Q: How does a binder grip a helical surface where charged carboxylates and polar amides sit beside a tyrosine ring and greasy isoleucines? That is the problem posed by a DUF2624 domain-containing protein from Lentibacillus.

The target sequence is: MNDILKTIMMGKLKSLSEKELMGYARQYGFNLTQQEAQDMIAYIKQNQVDPFSEQGRTILFNDLASITDRQTAQKAERLFREIIKTYGIDHMF

The starting nanobody, numbered sequentially along its chain, is: QVQLVESGGALVQPGGSLRLSCAASGFSVSTAYARWYRQAPGKEREWVAGMLPIRGATSYEDSVKGRFTISRDDARNTVYLQMNSLKPEDTAVYYCNVKLRRDYWGQGTQVTVSS

Structure prediction before any mutation:
């Protein structure tokens, strides 16, 4: 059951467009340049990311900070935590 | 003082290979987000490949994926772009870029793919 849900969630993450990512960023109070969004999307699609483990999240958000900056990555991590809490799935993380 | 100097650009036949080098000074390449860009005549500069600091996760623009490989040699403080199966549309000036607190650029090296 958890593996199926994780597969669906990874599918949604891997299908995220640059336009959608930039839109979400503006909605949540941070701005991504088009180049930053392109870099983030390419990174996510071409690398194994594991948002479901603490170590995987640490790697992911450190890599995102390198693409953008520390403050932007901190906001993205906070957004991630709010989303998983809102959907009642924080137990999977 | 951060400096980047590209080299290795040349004229090659379609299907050929080249390795570009980006010699860095003023910082350790292992601590920077390193990227390659290219600009063909009359076109906008476009991203080609990137390599994240430390563990070095890599990413590529779709048209070069599988043909180009970004790498680095920390001992030589140099970033590379290995280009295989070159096509005429790869003709461009290739630029090395690093993102530290800000972006730093090299002067570029010309790659021409023509029969």
């Amino acid at each position: 059951m958890n593996d199926i849900l994780k597969t669906i969630m990874m599918g949604k993450l891997k299908s995220l467009s640059e336009k959608e990512l930039m839109g979400y960023a503006r909605q949540y109070g941070f701005n991504l340049t088009q180049q930053e969004a392109q870099d983030m999307i390419a990174y996510i699609k071409q690398n194994q990311v594991d948002p479901f483990s603490e170590q995987g999240r640490t790697i992911l958000f450190n890599d995102l900070a390198s693409i953008t900056d520390r403050q932007t990555a901190q906001k993205a991590e906070r957004l991630f935590r709010e989303i998983i809490k809102t959907y009642g799935i924080d137990h999977m993380f | 003082q951060v400096q980047l100097v590209e080299s290795g650009g040349a004229l090659v036949q379609p299907g050929g290979s080249l390795r570009l080098s980006c010699a860095a000074s003023g910082f350790s390449v292992s601590t920077a987000y390193a990227r390659w860009y290219r600009q063909a005549p009359g076109k906008e500069r476009e991203w080609v490949a990137g390599m994240l600091p430390i563990r070095g996760a890599t990413s590529y623009e779709d048209s070069v994926k599988g043909r180009f490989t970004i790498s680095r040699d920390d001992a030589r403080n140099t970033v590379y772009l290995q280009m295989n199966s070159l096509k005429p549309e790869d003709t461009a000036v290739y630029y090395c870029n690093v993102k530290l607190r800000r972006d730093y650029w090299g002067q570029g090296t010309q790659v021409t793919v023509s029969s």

A: It has to satisfy the polar groups while covering the nonpolar ones. Initially, binder Arg35 and Arg55 form salt bridges with target Asp39 and Asp63, respectively, while binder Leu52 rests against target Tyr43 and Asp63. Every structure and binding effect here is predicted, not measured.

Q: The first step pairs Y33H in CDR1 with R55S in CDR2. What happens?

A: The pair ranks better and becomes the incumbent, the design to beat. Binder Tyr33 hydrogen-bonds to target Asp39 and touches Ile67, whereas the smaller histidine simply lies against Asp39. Serine replaces the salt bridge to target Asp63 with a hydrogen bond. These contacts don't explain the gain, and neither mutation can be credited alone.

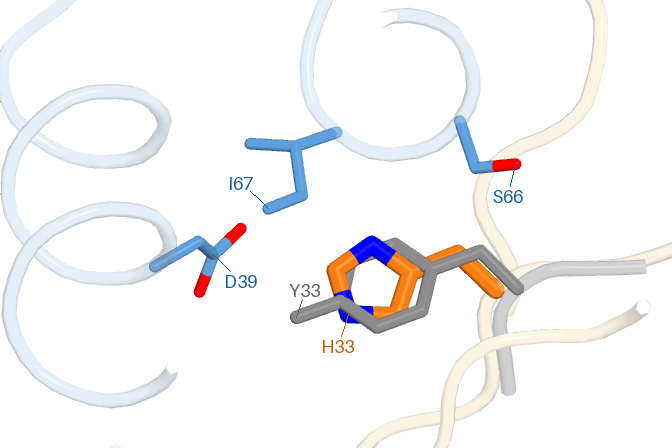
Y33H near target Asp39, Ser66 and Ile67, with the old side chain gray, the new one orange and target residues blue. In every panel, a dashed line is a polar contact in that particular model; the text counts only contacts that most of the models share.

Q: What about S55A with S59A, both in CDR2?

A: The predicted effect is positive, and both carry forward. The alanines give up hydrogen bonds to target Asp63, Asn47 and the Tyr43 backbone. However, binder Ala59 nestles against target Ala42 and Tyr43, and binder His33 and the Gly50 backbone gain hydrogen bonds to that tyrosine. A better fit around it may outweigh the losses.

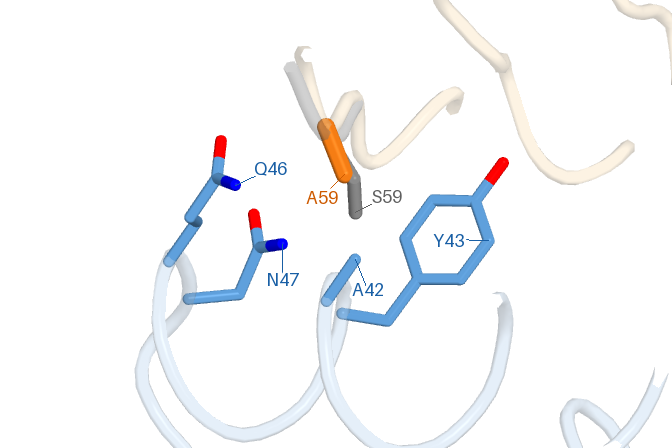
S59A beside target Ala42, Tyr43, Gln46 and Asn47.

Q: And A55S, putting that serine back?

A: It ranks better and is kept. Alanine has no stable partner here, while the serine hydroxyl regains its bond to target Asp63. Binder Ile54 and Ala57 also meet target Asn62 and Asn47, respectively. This incumbent differs from the first step's design only by S59A, so that mutation is expected to help in its own right.

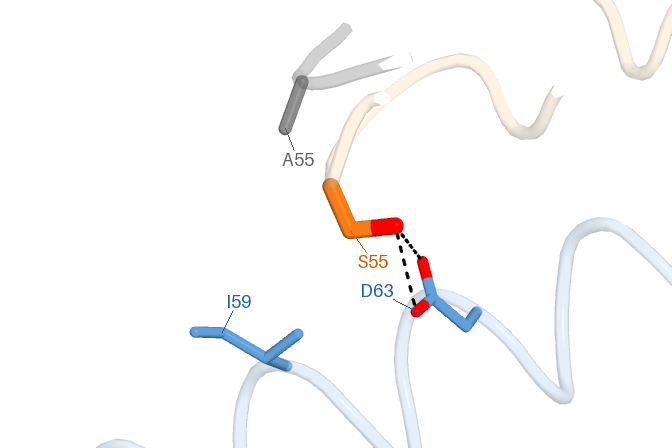
A55S with target Ile59 and Asp63.

Q: How does L52I in CDR2 fare?

A: It ranks far worse. Both isomers touch target Tyr43, Asp63 and Ile67, but binder His33 and Gly50 lose their hydrogen bonds to Tyr43. Isoleucine branches closer to the backbone, which may disturb the fit around that ring.

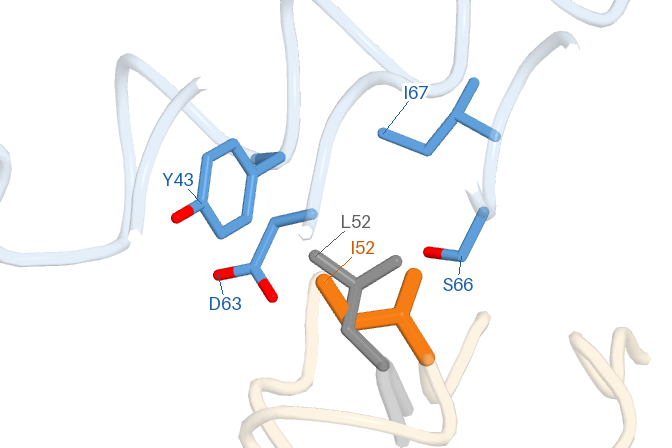
L52I among target Tyr43, Asp63, Ser66 and Ile67.

Q: What of L52A with I54M, in the same loop?

A: The predicted effect is strongly negative. Of leucine's target partners, alanine keeps only Asp63, and methionine loses isoleucine's contact with target Asn62. Binder His33 swaps target Tyr43 for Ser66 and Ile67, perhaps moving into the vacated space.

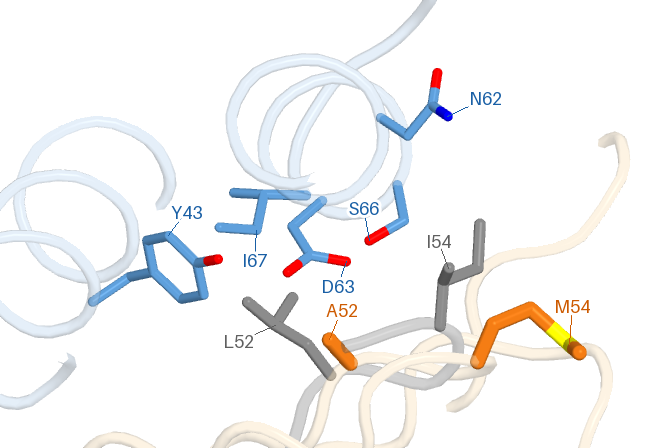
L52A and I54M with target Tyr43, Asn62, Asp63 and Ile67.

Q: Suppose the mutation is S55N.

A: That is expected to hurt greatly. The longer amide may not fit where serine bonds to target Asp63, but the complex cannot be modelled reliably enough to tell.

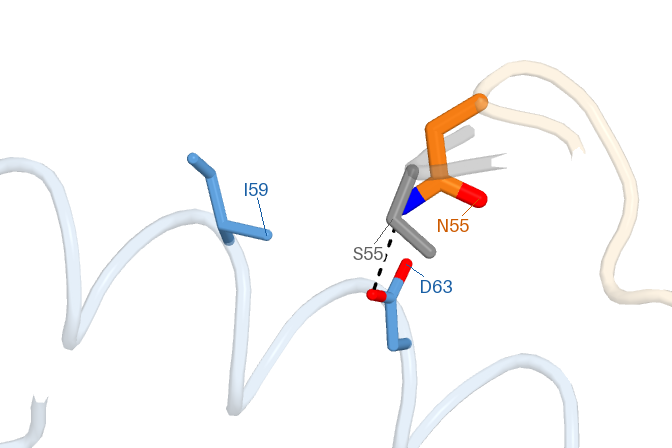
S55N near target Ile59 and Asp63.

Q: And S55N together with H33Y, restoring the original tyrosine?

A: This ranks far worse than the incumbent. Binder Tyr33 bonds to target Asp39 and spreads across Tyr43, Ser66 and Ile67, but binder Asn55 only grazes target Asp63. The neighbouring contacts of binder Ile54 and Ala57 disappear too, suggesting that CDR2 sits less well.

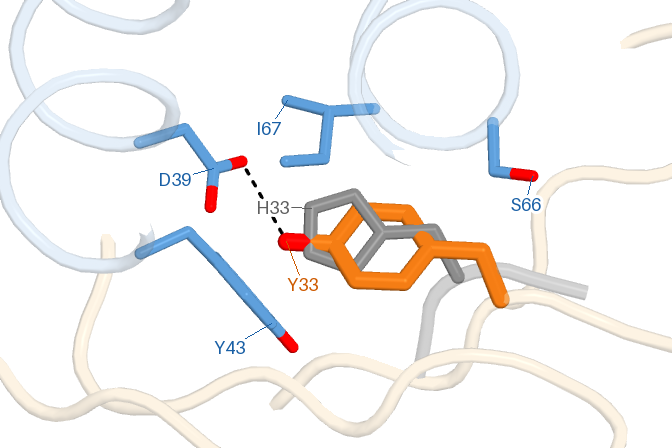
H33Y among target Asp39, Tyr43, Ser66 and Ile67.

Q: What does H33R plus L52F do?

A: Its predicted effect is large and negative. Arginine forms a salt bridge with target Asp39, and phenylalanine keeps leucine's partners. Yet target Tyr43 loses its hydrogen bonds to the histidine and to the backbone of binder Gly50 and Met51. The added bulk may crowd it out of position.

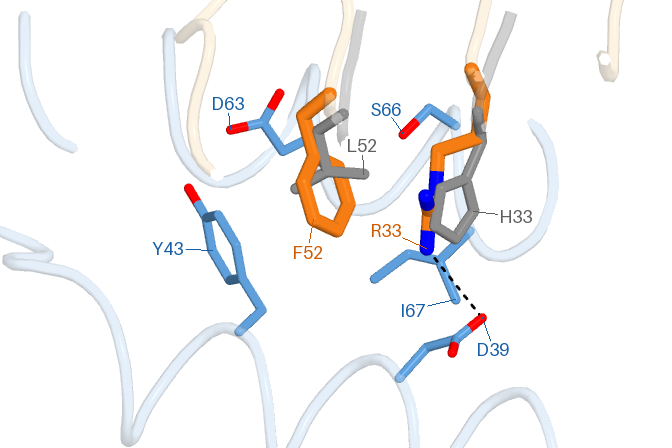
L52F and H33R with target Asp39, Tyr43, Asp63 and Ile67.

Q: How about G50L with L52G, moving the leucine along CDR2?

A: The design ranks far worse, and no dependable binding geometry emerges. It adds bulk where the binder backbone meets target Tyr43 and removes the side chain covering target Tyr43, Asp63 and Ile67. Either change could be responsible.

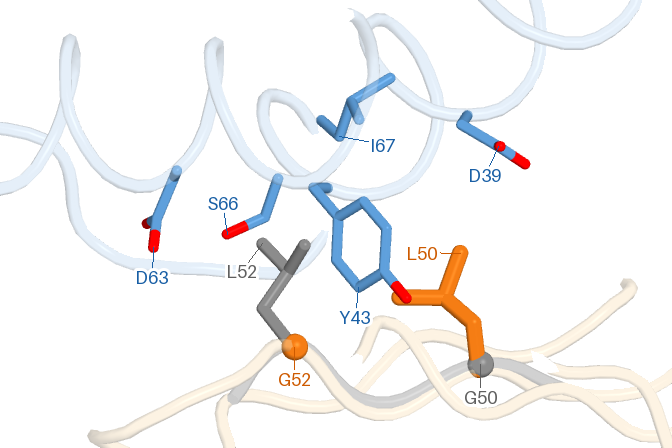
L52G and G50L laid onto the earlier design's pose, near target Asp39, Tyr43, Asp63 and Ile67.

Q: And G50D alone?

A: It is expected to hurt badly. The new carboxylate lies close to target Asp39, where like charges probably repel. The hydrogen bonds from binder positions 33, 50 and 51 to target Tyr43 also vanish, so glycine may suit this spot by leaving room.

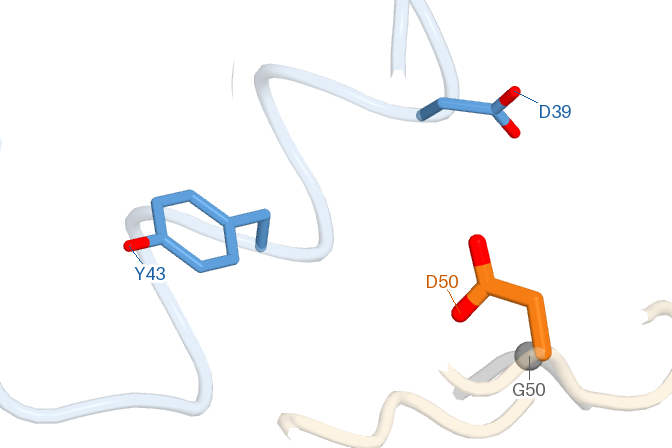
G50D beside target Asp39 and Tyr43.

Q: What comes of R35Y in CDR1 with A59L in CDR2?

A: Together they rank far worse. Tyrosine reduces the salt bridge with target Asp39 to a hydrogen bond. Leucine keeps alanine's partners and also reaches Asp39, while binder His33 lets go of target Tyr43. Lost charge pairing and crowding are both plausible causes.

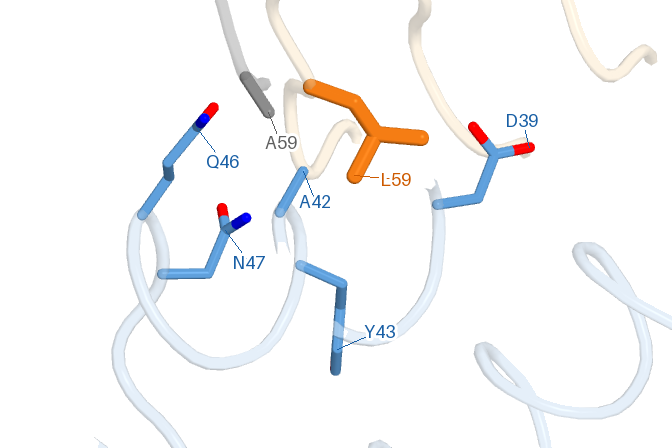
A59L with target Asp39, Ala42, Tyr43, Gln46 and Asn47.

Q: What about A59K by itself?

A: The predicted effect is strongly negative, and the binder's placement becomes uncertain. Alanine's methyl group fits against target Ala42 and Tyr43, a spot that probably cannot house a long, charged side chain.

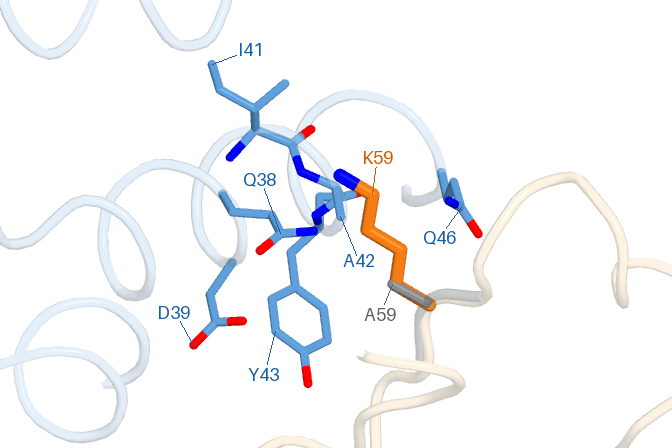
A59K laid onto the earlier design's pose, near target Asp39, Ala42 and Tyr43.

Q: How do M51D and L52N do in CDR2?

A: They rank far worse, with no trustworthy structure to inspect. In the incumbent, the Met51 backbone bonds to target Tyr43 and Leu52 supplies a nonpolar surface. Polar replacements might undermine that packing or the loop's shape.

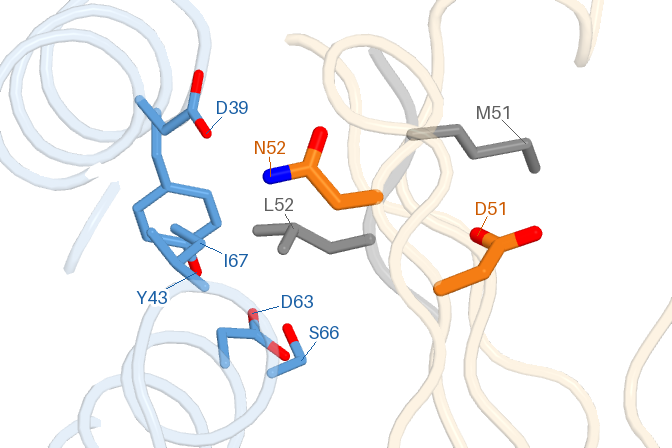
L52N and M51D with target Asp39, Tyr43, Asp63 and Ile67.

Q: And R35K in CDR1 with T58F in CDR2?

A: The ranking is essentially unchanged, so the incumbent stays. Lysine preserves the salt bridge to target Asp39, and phenylalanine preserves the hydrogen bond to target Asn47, which uses the binder's backbone. Charge at one position and backbone placement at the other may be what counts.

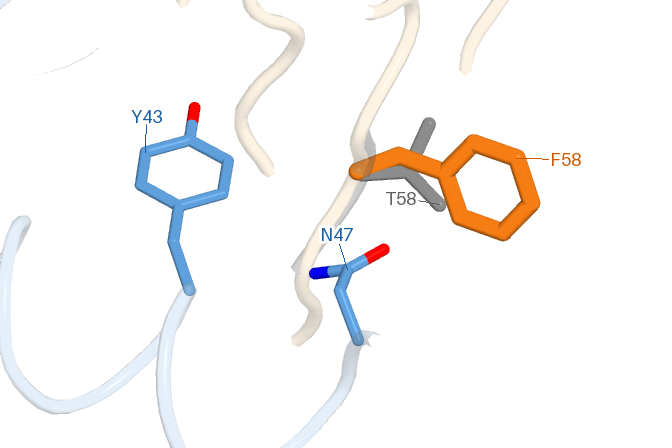
T58F near target Tyr43 and Asn47.

Q: What happens with L52F and I54L?

A: The pair is expected to hurt greatly. Phenylalanine retains leucine's partners, and binder Leu54 keeps target Asn62 while adding contact with target Ile59 and a backbone bond to Asp63. But binder His33 and Gly50 lose their bonds to target Tyr43, which the additions apparently cannot offset.

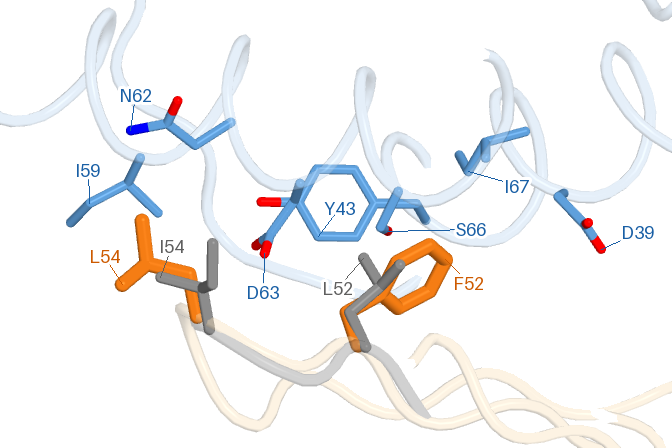
L52F and I54L among target Tyr43, Ile59, Asn62, Asp63 and Ile67.

Q: How about A34S in CDR1?

A: The predicted effect is about neutral, and it is not kept. Either residue only brushes target Tyr43, so the added hydroxyl seems to have little to engage.

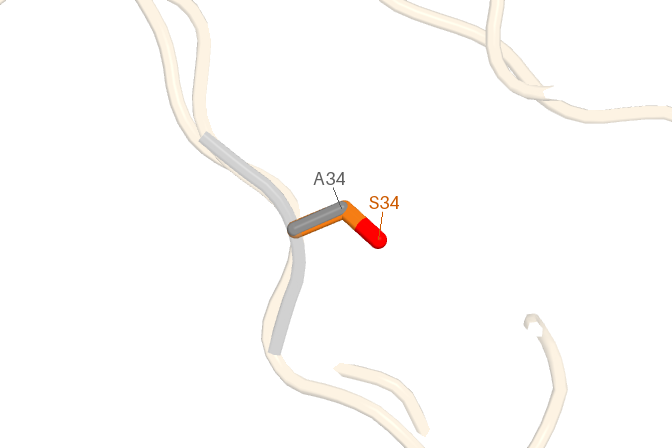
A34S, with no target residue close enough to draw.

Q: What does G50I with P53N do in CDR2?

A: It ranks far worse. Asparagine hydrogen-bonds to target Ser66, where proline simply rests, and isoleucine presses against target Asp39. As with G50D, the bonds from binder positions 33, 50 and 51 to target Tyr43 are lost. That suggests crowding, though this step doesn't separate the mutations.

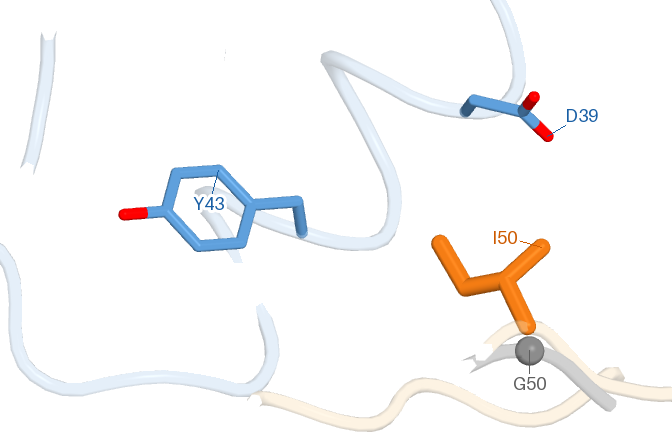
G50I beside target Asp39 and Tyr43.

Q: And P53L alone?

A: The predicted effect is large and negative, and the model is too uncertain to show new contacts. Proline lies against target Ser66, and its rigid ring may hold CDR2 in a shape that leucine cannot maintain.

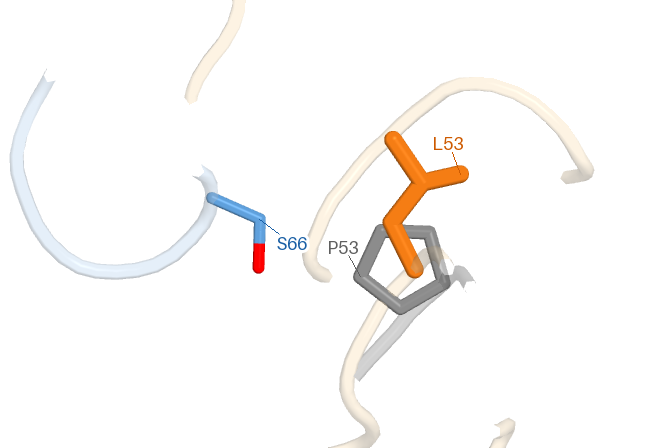
P53L near target Ser66.

Q: Which design comes out best overall?

A: The incumbent from the third step, carrying Y33H, R55S and S59A. It ranks far better than the start, and its interface is predicted with confidence.

Its sequence is: QVQLVESGGALVQPGGSLRLSCAASGFSVSTAHARWYRQAPGKEREWVAGMLPISGATAYEDSVKGRFTISRDDARNTVYLQMNSLKPEDTAVYYCNVKLRRDYWGQGTQVTVSS

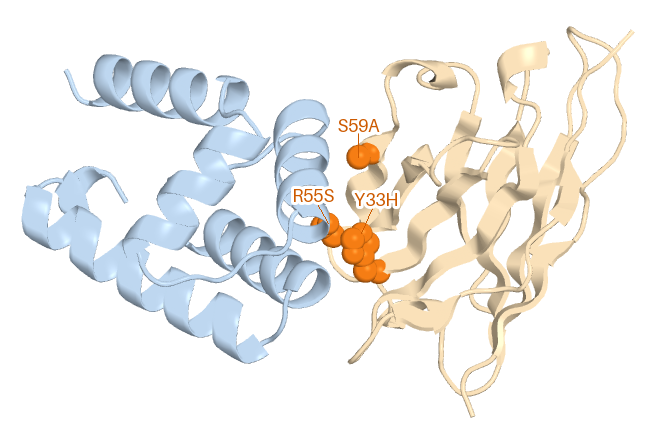
The whole final complex, with the target pale blue, the binder pale orange and side chains that differ from the start as orange spheres.

Q: So what does this target want from a binder?

A: The predictions favor a close fit around target Tyr43, with hydrogen bonds from binder His33 and the backbone of Gly50 and Met51. Around it, the binder does best with glycine at 50, leucine at 52 and a small alanine at 59. The target's carboxylates are met by a positive charge at binder position 35, arginine or apparently lysine, for Asp39, and by the short hydroxyl of binder Ser55 for Asp63. Binder Pro53 against target Ser66 is favored too, while position 58 bonds through its backbone and seems more permissive.

The predictions disfavor bulk or charge at binder positions 50 and 59, asparagine at 55, and even a subtle reshaping of Leu52. Variants that gain contacts elsewhere while giving up hydrogen bonds to target Tyr43 consistently rank far below the final design.